Mutating an antibody Fv against a glutaredoxin domain-containing protein

The target is a glutaredoxin domain-containing protein from unclassified Candidatus Bathyarchaeota.

Target sequence: MFILTLYEVGLALKAIVYTTPTCPNCKVLERFLNELGVEYEEKNMLDLDVQTELIMMDVFTTSAPILRVGDKFLTIKELFNGGKLNVRLIKDVLGVEGSG

Starting Fv, with its heavy chain (HC) and light chain (LC) each numbered sequentially: VH: QVQLVESGGGVVRPGRSLRLSCAASGFTFSRKAMNWVRQAPGKGLEWVAYIRHNGSKKYYRDSVKGRFTISRDDSKNTLYLQMNSLRTEDTAVYYCARRPDSEDEEYDLEYEKLVWGLGTTVTVSS VL: DIVMTQSPLSLSVTPGEPASISCRSSQSLLIMGEVNYLDWYLQKPGHSPQLLIYLASYRASGVPDRFSGSGSGTEYTLKISRVEAEDVGVYYCMQDLDTLLTFGQGTKLEIK

Predicted starting complex, target first:
């Protein structure tokens, strides 16, 4: 029963991944989100409406990927530590319990 | 030690069905994504299907979509592949495989190998 | 899908001589300029595939140091400095970047 409560809270947060075509870093993030079972919407940063959305939210980076969870944005500098995903930070932002 | 053992292969005529099983041990099966990979006689390795942990997402190669169904029973540590409407080009050794897990927080442990089963042979012939 | 292309598709090598196998990916496998998501496998006759090299250049546990991997981005190479009889089999490159695995066609290595 307790786990359903945590799951319901996690489902209330909408995840969006901002990508570009042919983006290896995006594939790493998306693979990880798929492994976690996280639902997300993908938005193409080349679309003018998407660029406008990011600017209006004071997100000025041009580098994909960007992960949005609610009002929080993680850019490439936060998402990666060297060549590896910052797995702990991403799980914390998503509200997902670590499972090994 | 990690172990994957496939079963359920056999010789069948085109249009028939088979169900493959993969028994897993030596790791927490319920927390790992699983795959089926096949190898036709004298040919290379070919990915067939993927299932996420908990079974919430499934992917298939185009040539098997609508005919094959991947599933899992985490209480039995078992992966399944239901193969319907079999064709002669489905003739292959079928392996189950556990993908390397990028979720480990220790740097060196993030690079677990892709772990392969022993394979089970499916022959589709008239 | 990320397409993996190997060359050559077969090799016939005199024992003790070197061998080299190339693998090309249709998309870059390089992450953050640092890590290449490319693995090499050997399938010996009658066996399932076994990992040789992971992340382009790291040898798996128990793999002899005569095996080495190199390359970055879209082009990768597996080298065997001195081929031995036990090295016979089919070598595959595999991308480990996308959720969906894809493999090279395989390179069959035989002893002359």
């Amino acid at each position: 029963m307790f786990i359903l409560t945590l799951y319901e809270v996690g489902l209330a947060l909408k995840a969006i991944v901002y990508t570009t075509p042919t983006c290896p870093n995006c594939k790493v993030l998306e693979r990880f989100l798929n492994e976690l079972g996280v639902e997300y919407e993908e938005k193409n940063m080349l679309d003018l409406d998407v660029q406008t959305e990011l600017i209006m939210m004071d997100v000025f980076t041009t580098s994909a990927p960007i992960l949005r969870v609610g009002d929080k944005f993680l850019t490439i500098k936060e998402l990666f530590n060297g060549g590896k995903l910052n797995v702990r930070l991403i799980k914390d932002v998503l509200g997902v319990e670590g499972s090994g | 030690q990690v172990q994957l053992v496939e079963s359920g292969g056999g010789v069948v005529r085109p249009g028939r069905s088979l169900r493959l099983s993969c028994a897993a041990s030596g790791f927490t099966f319920s927390r790992k994504a699983m795959n089926w990979v096949r190898q036709a006689p004298g040919k290379g390795l070919e990915w067939v299907a993927y299932i996420r942990h908990n079974g919430s997402k499934k992917y298939y190669r185009d040539s098997v979509k609508g005919r094959f169904t991947i599933s899992r029973d985490d209480s039995k540590n078992t992966l399944y592949l239901q193969m319907n409407s079999l064709r002669t080009e489905d003739t292959a050794v079928y392996y189950c495989a556990r993908r390397p897990d990028s979720e480990d927080e220790e740097y060196d442990l993030e690079y677990e190998k892709l772990v392969w089963g022993l394979g089970t042979t499916v022959t589709v012939s008239s | 899908d990320i397409v993996m292309t190997q060359s050559p598709l077969s090799l016939s090598v005199t024992p003790g001589e070197p061998a080299s196998i190339s693998c090309r990916s249709s998309q870059s496998l390089l992450i953050m300029g640092e890590v290449n998501y490319l693995d090499w496998y050997l399938q010996k006759p009658g066996h399932s595939p076994q990992l040789l090299i992971y992340l382009a250049s790291y040898r798996a546990s128990g793999v002899p140091d005569r095996f080495s991997g190199s390359g970055s981005g879209t082009e990768y190479t597996l080298k065997i400095s001195r081929v031995e009889a036990e090295d016979v089999g089919v070598y595959y490159c595999m991308q480990d970047l996308d959720t969906l695995l894809t493999f090279g066609q395989g390179t069959k290595l035989e002893i002359k």

All structures here are computer models, and all effects on binding are predicted from them rather than measured.

The first mutant combines HC P100→A in CDR-H3 with LC I31→P in CDR-L1 and is predicted to bind more weakly than the starting Fv. Neither antibody can be placed reliably on the target, so contacts cannot explain the difference. The starting Fv remains the working design.

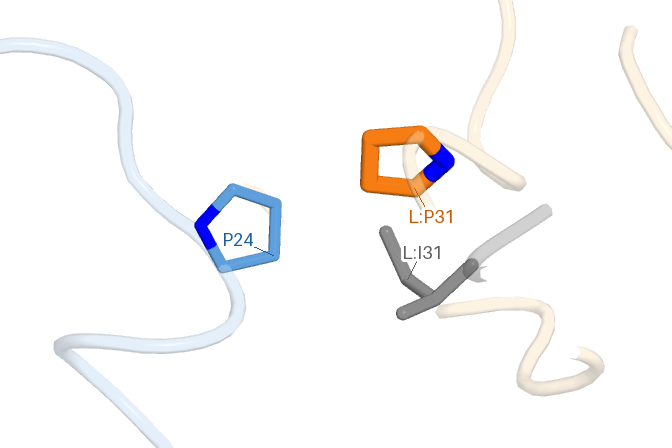
LC I31→P near target P24, with the old binder overlaid on the new pose, the old side chain gray, the new one orange and the target residue blue. Only one of the repeated predictions is pictured each time, with dashes for its possible hydrogen bonds; some don't hold up in repeat predictions, and the text doesn't count them.

Pairing LC S28→R in CDR-L1 with LC D98→E in CDR-L3 is predicted to impair binding. One mutation adds a positive charge and the other lengthens an acid, but the pose is still too uncertain to interpret. Both are dropped.

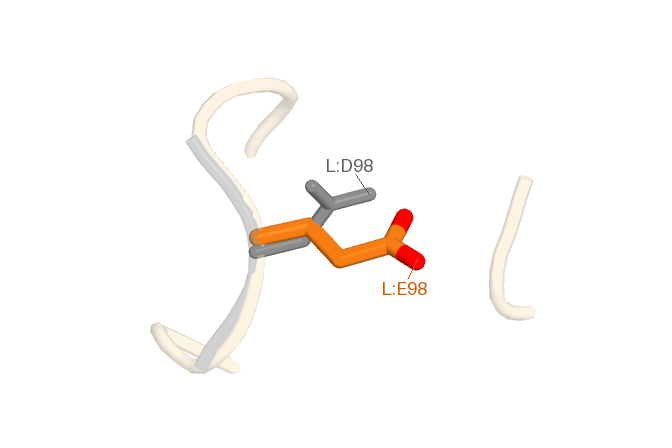
LC D98→E, with the old binder overlaid on the new pose and no target residue close enough to draw.

LC Q27→D, in CDR-L1, is predicted to improve binding. With glutamine there was no dependable pose; now the aspartate lies at the edge of the interface, grazing target T22 and K27. An acid near that lysine may help orient the antibody, although the contact is slight. This mutant becomes the working design.

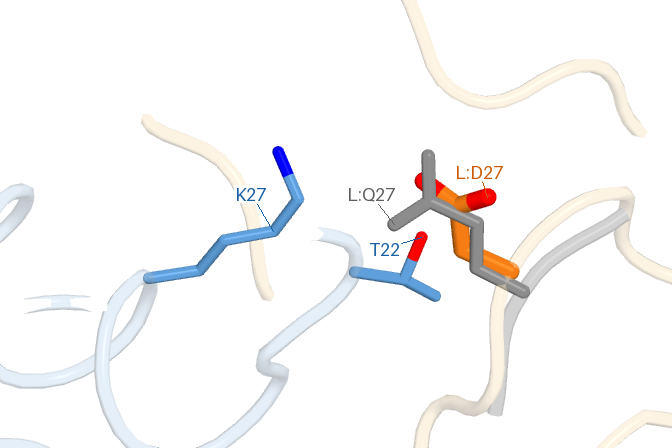
LC Q27→D beside target T22 and K27.

With HC E110→Y in CDR-H3, the Fv is predicted to bind more tightly. The glutamate had no consistent partner, whereas the tyrosine brushes target R31. Elsewhere, HC H53 loses a hydrogen bond to the backbone of target L36. An aromatic ring may suit this surface better than an unpaired charge, but so light a contact explains little. The mutation is kept.

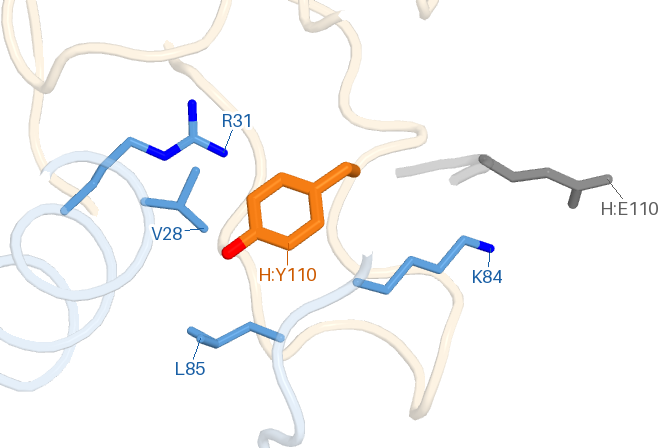
HC E110→Y among target V28, R31, K84 and L85, with the old binder overlaid on the new pose.

A mutant carrying HC D101→E and HC E112→F, both in CDR-H3, is predicted to bind much more weakly. Beforehand, HC D101 sits near the similarly charged target E35, and HC E112 has no lasting contact. Afterward the antibody's placement is uncertain, and this comparison cannot apportion the blame. The pair is set aside.

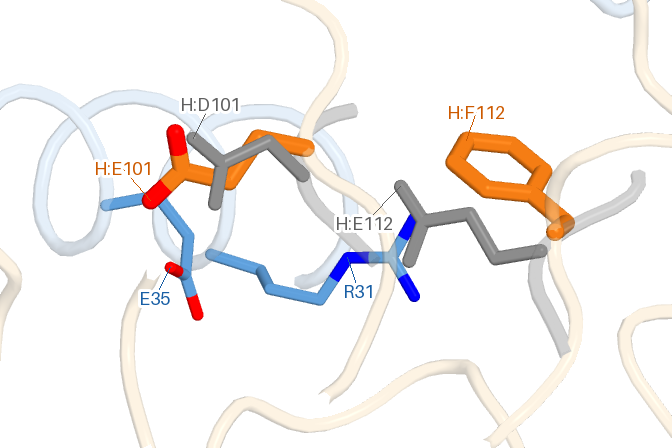
HC D101→E and HC E112→F with target R31 and E35.

On its own, HC D101→E is predicted to impair binding. Glutamate preserves the negative charge that lay near target E35, so it probably does nothing to relieve repulsion in this pose. The mutant yields no reliable structure in which to check that idea, and the working design is unchanged.

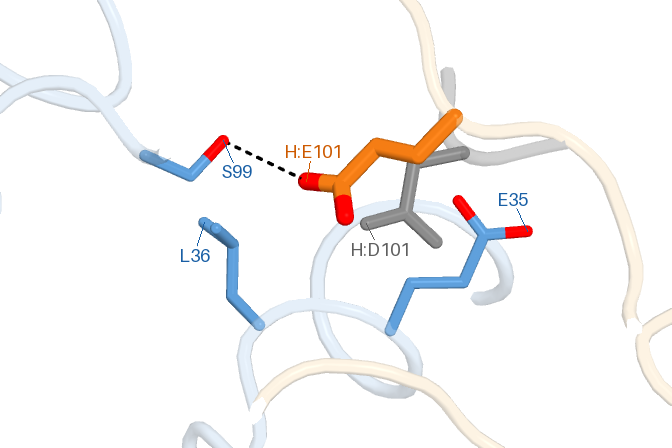
HC D101→E with target E35, L36 and S99.

LC E34→H, in CDR-L1, is predicted to impair binding severely. The glutamate rests against target G82, and with histidine the complex loses its defined pose. A rigid ring may fit this target loop poorly, or the lost charge may matter. LC E34 stays.

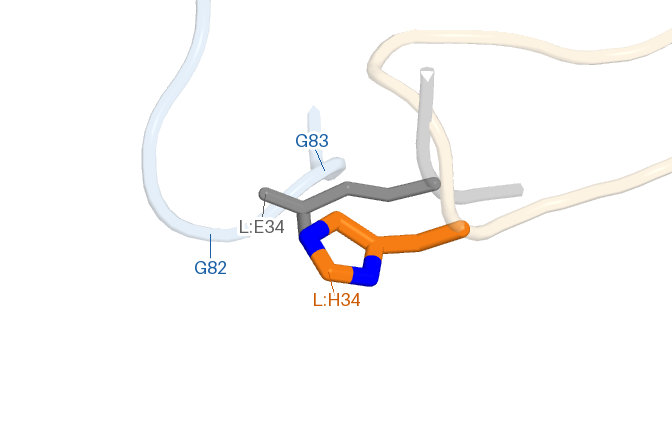
LC E34→H next to target G82 and G83.

The single mutant HC E112→F is predicted to bind more weakly. Neither side chain engages the target consistently in this pose, but a salt bridge between HC R52 and target E39 disappears. The cost may therefore be indirect, with no new packing to repay it. The mutation is not adopted.

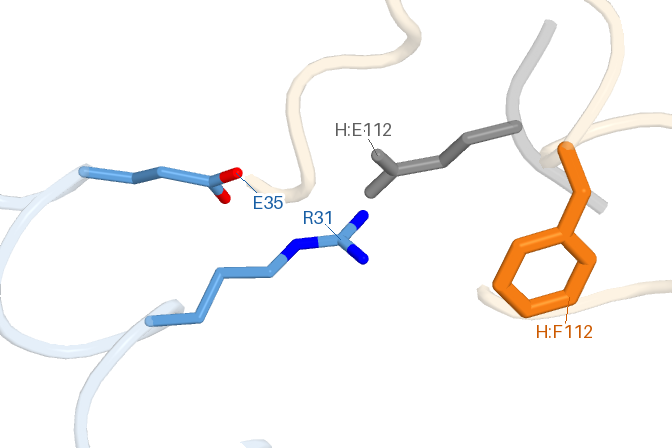
HC E112→F with target R31 and E35.

For HC R99→F in CDR-H3, the prediction is much weaker binding. The arginine lies against target R31 despite their shared positive charge, while phenylalanine leaves the pose unresolved. Removing an apparent repulsion can also remove useful packing, and a stiff ring may be unable to replace a long, flexible, polar side chain. The arginine is retained.

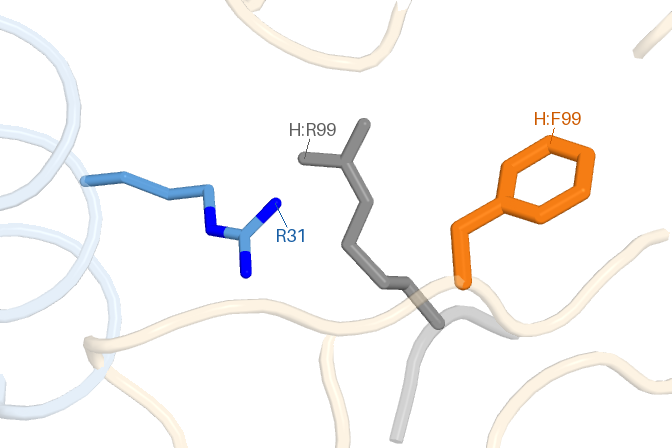
HC R99→F near target R31, with the mutant overlaid on the earlier design's pose.

The CDR-L1 mutant LC L30→I is predicted to bind far more weakly. Leucine only skims target P24 and N25, yet its isomer gives no trustworthy pose. Those contacts do not account for so large an effect; branching closer to the backbone may disturb the loop. The working design keeps leucine.

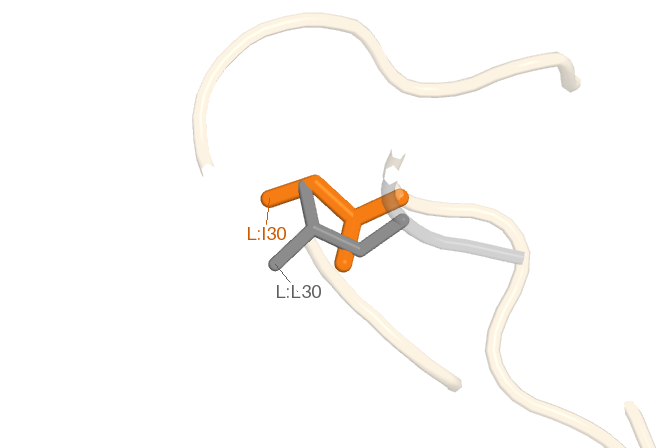
LC L30→I, with no target residue close enough to draw.

Together, HC A33→P in CDR-H1 and HC P100→I in CDR-H3 are predicted to improve binding. The alanine had no regular contact, but the new proline nestles against target N34 and E35. At HC position 100, a faint contact with target E35 is lost.

The pose also shifts. HC K32 gains a hydrogen bond to the backbone of target E35, and HC H53 settles against target G37 and bonds to its backbone. HC R52 gives up its hydrogen bond to target N34 and its packing against target N34 and G37. Proline restricts the backbone, so adding one and removing another may reshape both loops. Neither mutation can be credited alone, and both enter the working design.

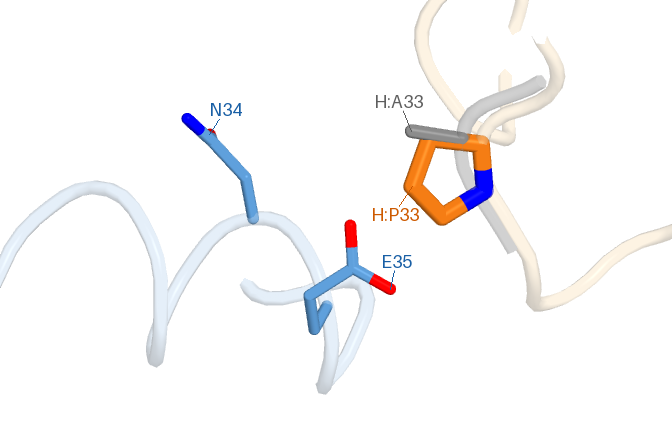
HC A33→P beside target N34 and E35, with the old binder overlaid on the new pose.

In this background, HC D101→E with HC E103→Y gives a mutant predicted to bind more tightly. Where HC D101 scarcely reached target K91, the longer glutamate forms a salt bridge. HC Y103, also in CDR-H3, hydrogen bonds to target R88, whereas its predecessor had no stable partner. These gains apparently outweigh the loss of HC Y110 packing against target F32 and of a hydrogen bond from LC T99 to target N34.

HC D101→E was unfavorable earlier. The shifted pose may have given it a suitable partner, or the tyrosine may supply the benefit. Both mutations are carried forward.

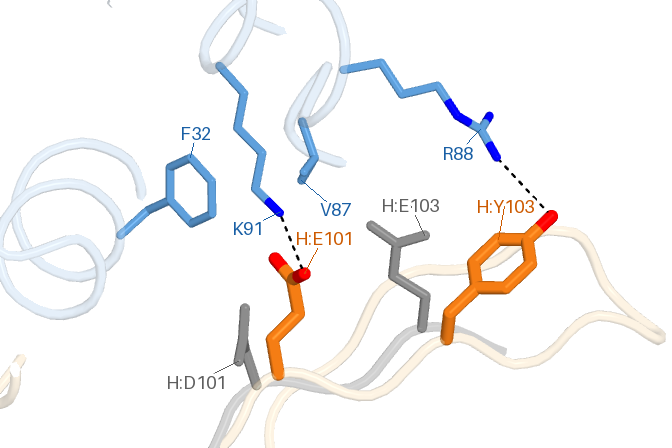
HC D101→E and HC E103→Y with target F32, V87, R88 and K91.

HC E112→F, applied to the current working design, is predicted to improve binding. By now the glutamate forms a salt bridge with target R31 but also lies near the negative target E35. Phenylalanine trades this mixed electrostatic situation for packing against target R31, F32 and E35. In addition, LC Y37 gains contact with target R31, LC L97 meets target P24, and LC T99 recovers its hydrogen bond to target N34.

The same mutation was predicted to impair binding when this position had no steady hold on the target. Its value seems to depend on a pose that gives the ring a surface to cover. This time it is kept.

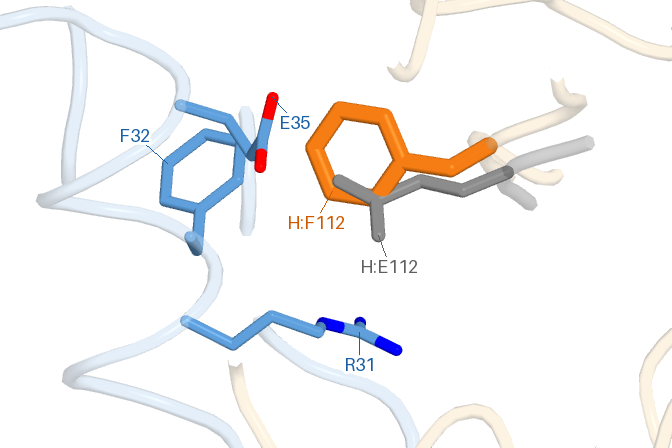
HC E112→F with target R31, F32 and E35.

Weaker binding is predicted for one change of side chain at a time only by comparison with this updated design, and HC R98→S, in CDR-H3, is predicted to impair binding. Neither residue has a persistent target contact. HC K32 gains a salt bridge with target E35, but LC Y37 loses its packing against target R31, suggesting that the arginine supports the interface indirectly. The mutation is discarded.

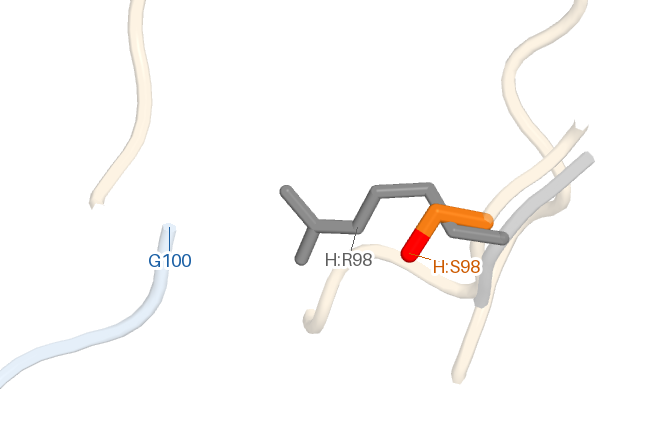
HC R98→S with target G100.

Combining LC Y37→V in CDR-L1 with LC L97→K in CDR-L3 is predicted to impair binding greatly. The tyrosine lies against target V28 and R31 and hydrogen bonds to the backbone of target G83, while the leucine contacts target P24 and K27. The mutant has no well-defined pose. Valine lacks the reach and hydroxyl of tyrosine, and lysine could repel target K27, so either may be responsible. Neither is kept.

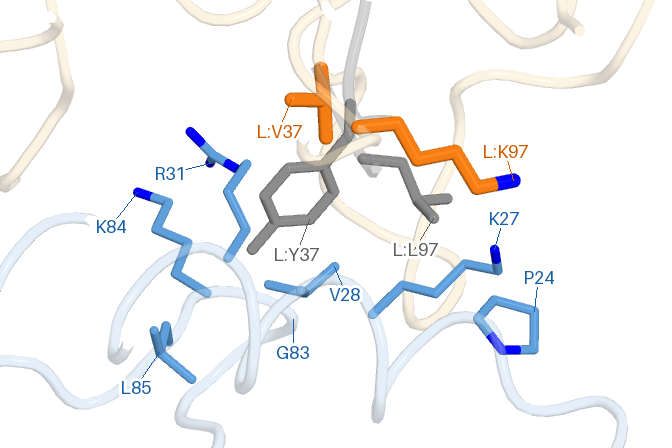
LC Y37→V and LC L97→K with target residues including P24, K27, V28, R31 and G83.

HC L114→M, in CDR-H3, is predicted to leave binding essentially unchanged. Neither hydrophobic side chain makes sustained contact with the target. A salt bridge appears between LC D98 and target K27 without evident net benefit, and the working design stands.

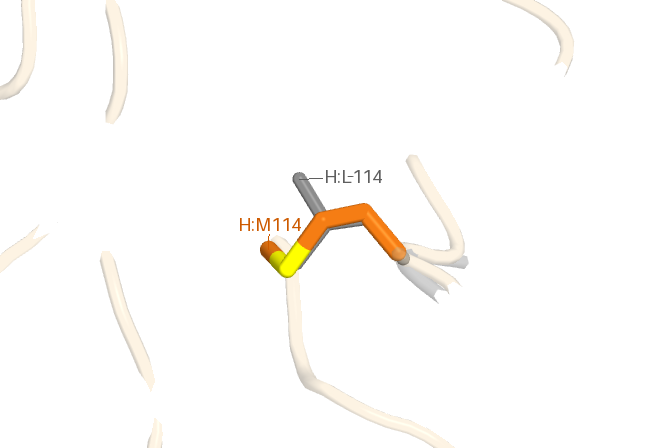
HC L114→M, with no target residue close enough to draw.

The best design overall carries LC Q27→D together with HC A33→P, P100→I, D101→E, E103→Y, E110→Y and E112→F. It is predicted to bind much more tightly than the starting Fv, through a confidently modelled interface.

Its sequence: VH: QVQLVESGGGVVRPGRSLRLSCAASGFTFSRKPMNWVRQAPGKGLEWVAYIRHNGSKKYYRDSVKGRFTISRDDSKNTLYLQMNSLRTEDTAVYYCARRIESYDEEYDLYYFKLVWGLGTTVTVSS VL: DIVMTQSPLSLSVTPGEPASISCRSSDSLLIMGEVNYLDWYLQKPGHSPQLLIYLASYRASGVPDRFSGSGSGTEYTLKISRVEAEDVGVYYCMQDLDTLLTFGQGTKLEIK

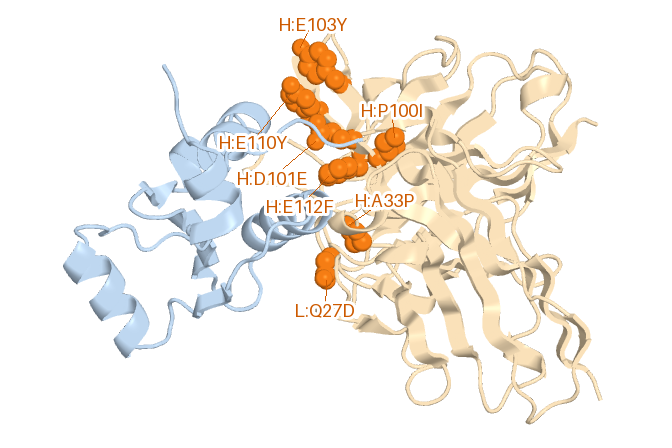
The whole final complex, with the target pale blue, the binder pale orange and side chains that differ from the start as orange spheres.

The predictions favor a binder that covers the target helix around R31, F32 and E35, using aromatic side chains at HC 112 and LC 37, with proline at HC 33 alongside. Complementary charges accompany this packing: LC D96 pairs with target R31, and HC R99 with target E35. Nearby, the hydrogen-bonding side chains of HC K32, R52, H53 and N54 engage the target from N34 to E39.

Target R88 and K91 are matched by acids at HC 108 and 101, respectively, while tyrosines at HC 103 and 110 add hydrogen bonding and packing around target R88. Hydrophobic LC I31, M32, V35 and L97 cover the target surface around P24 and the loop from F80 to K84.

The predictions disfavor phenylalanine at HC 99, serine at HC 98, histidine at LC 34, isoleucine at LC 30, and shrinking LC Y37 while making LC L97 basic. They favor phenylalanine at HC 112 only once the surrounding design brings it against the target helix.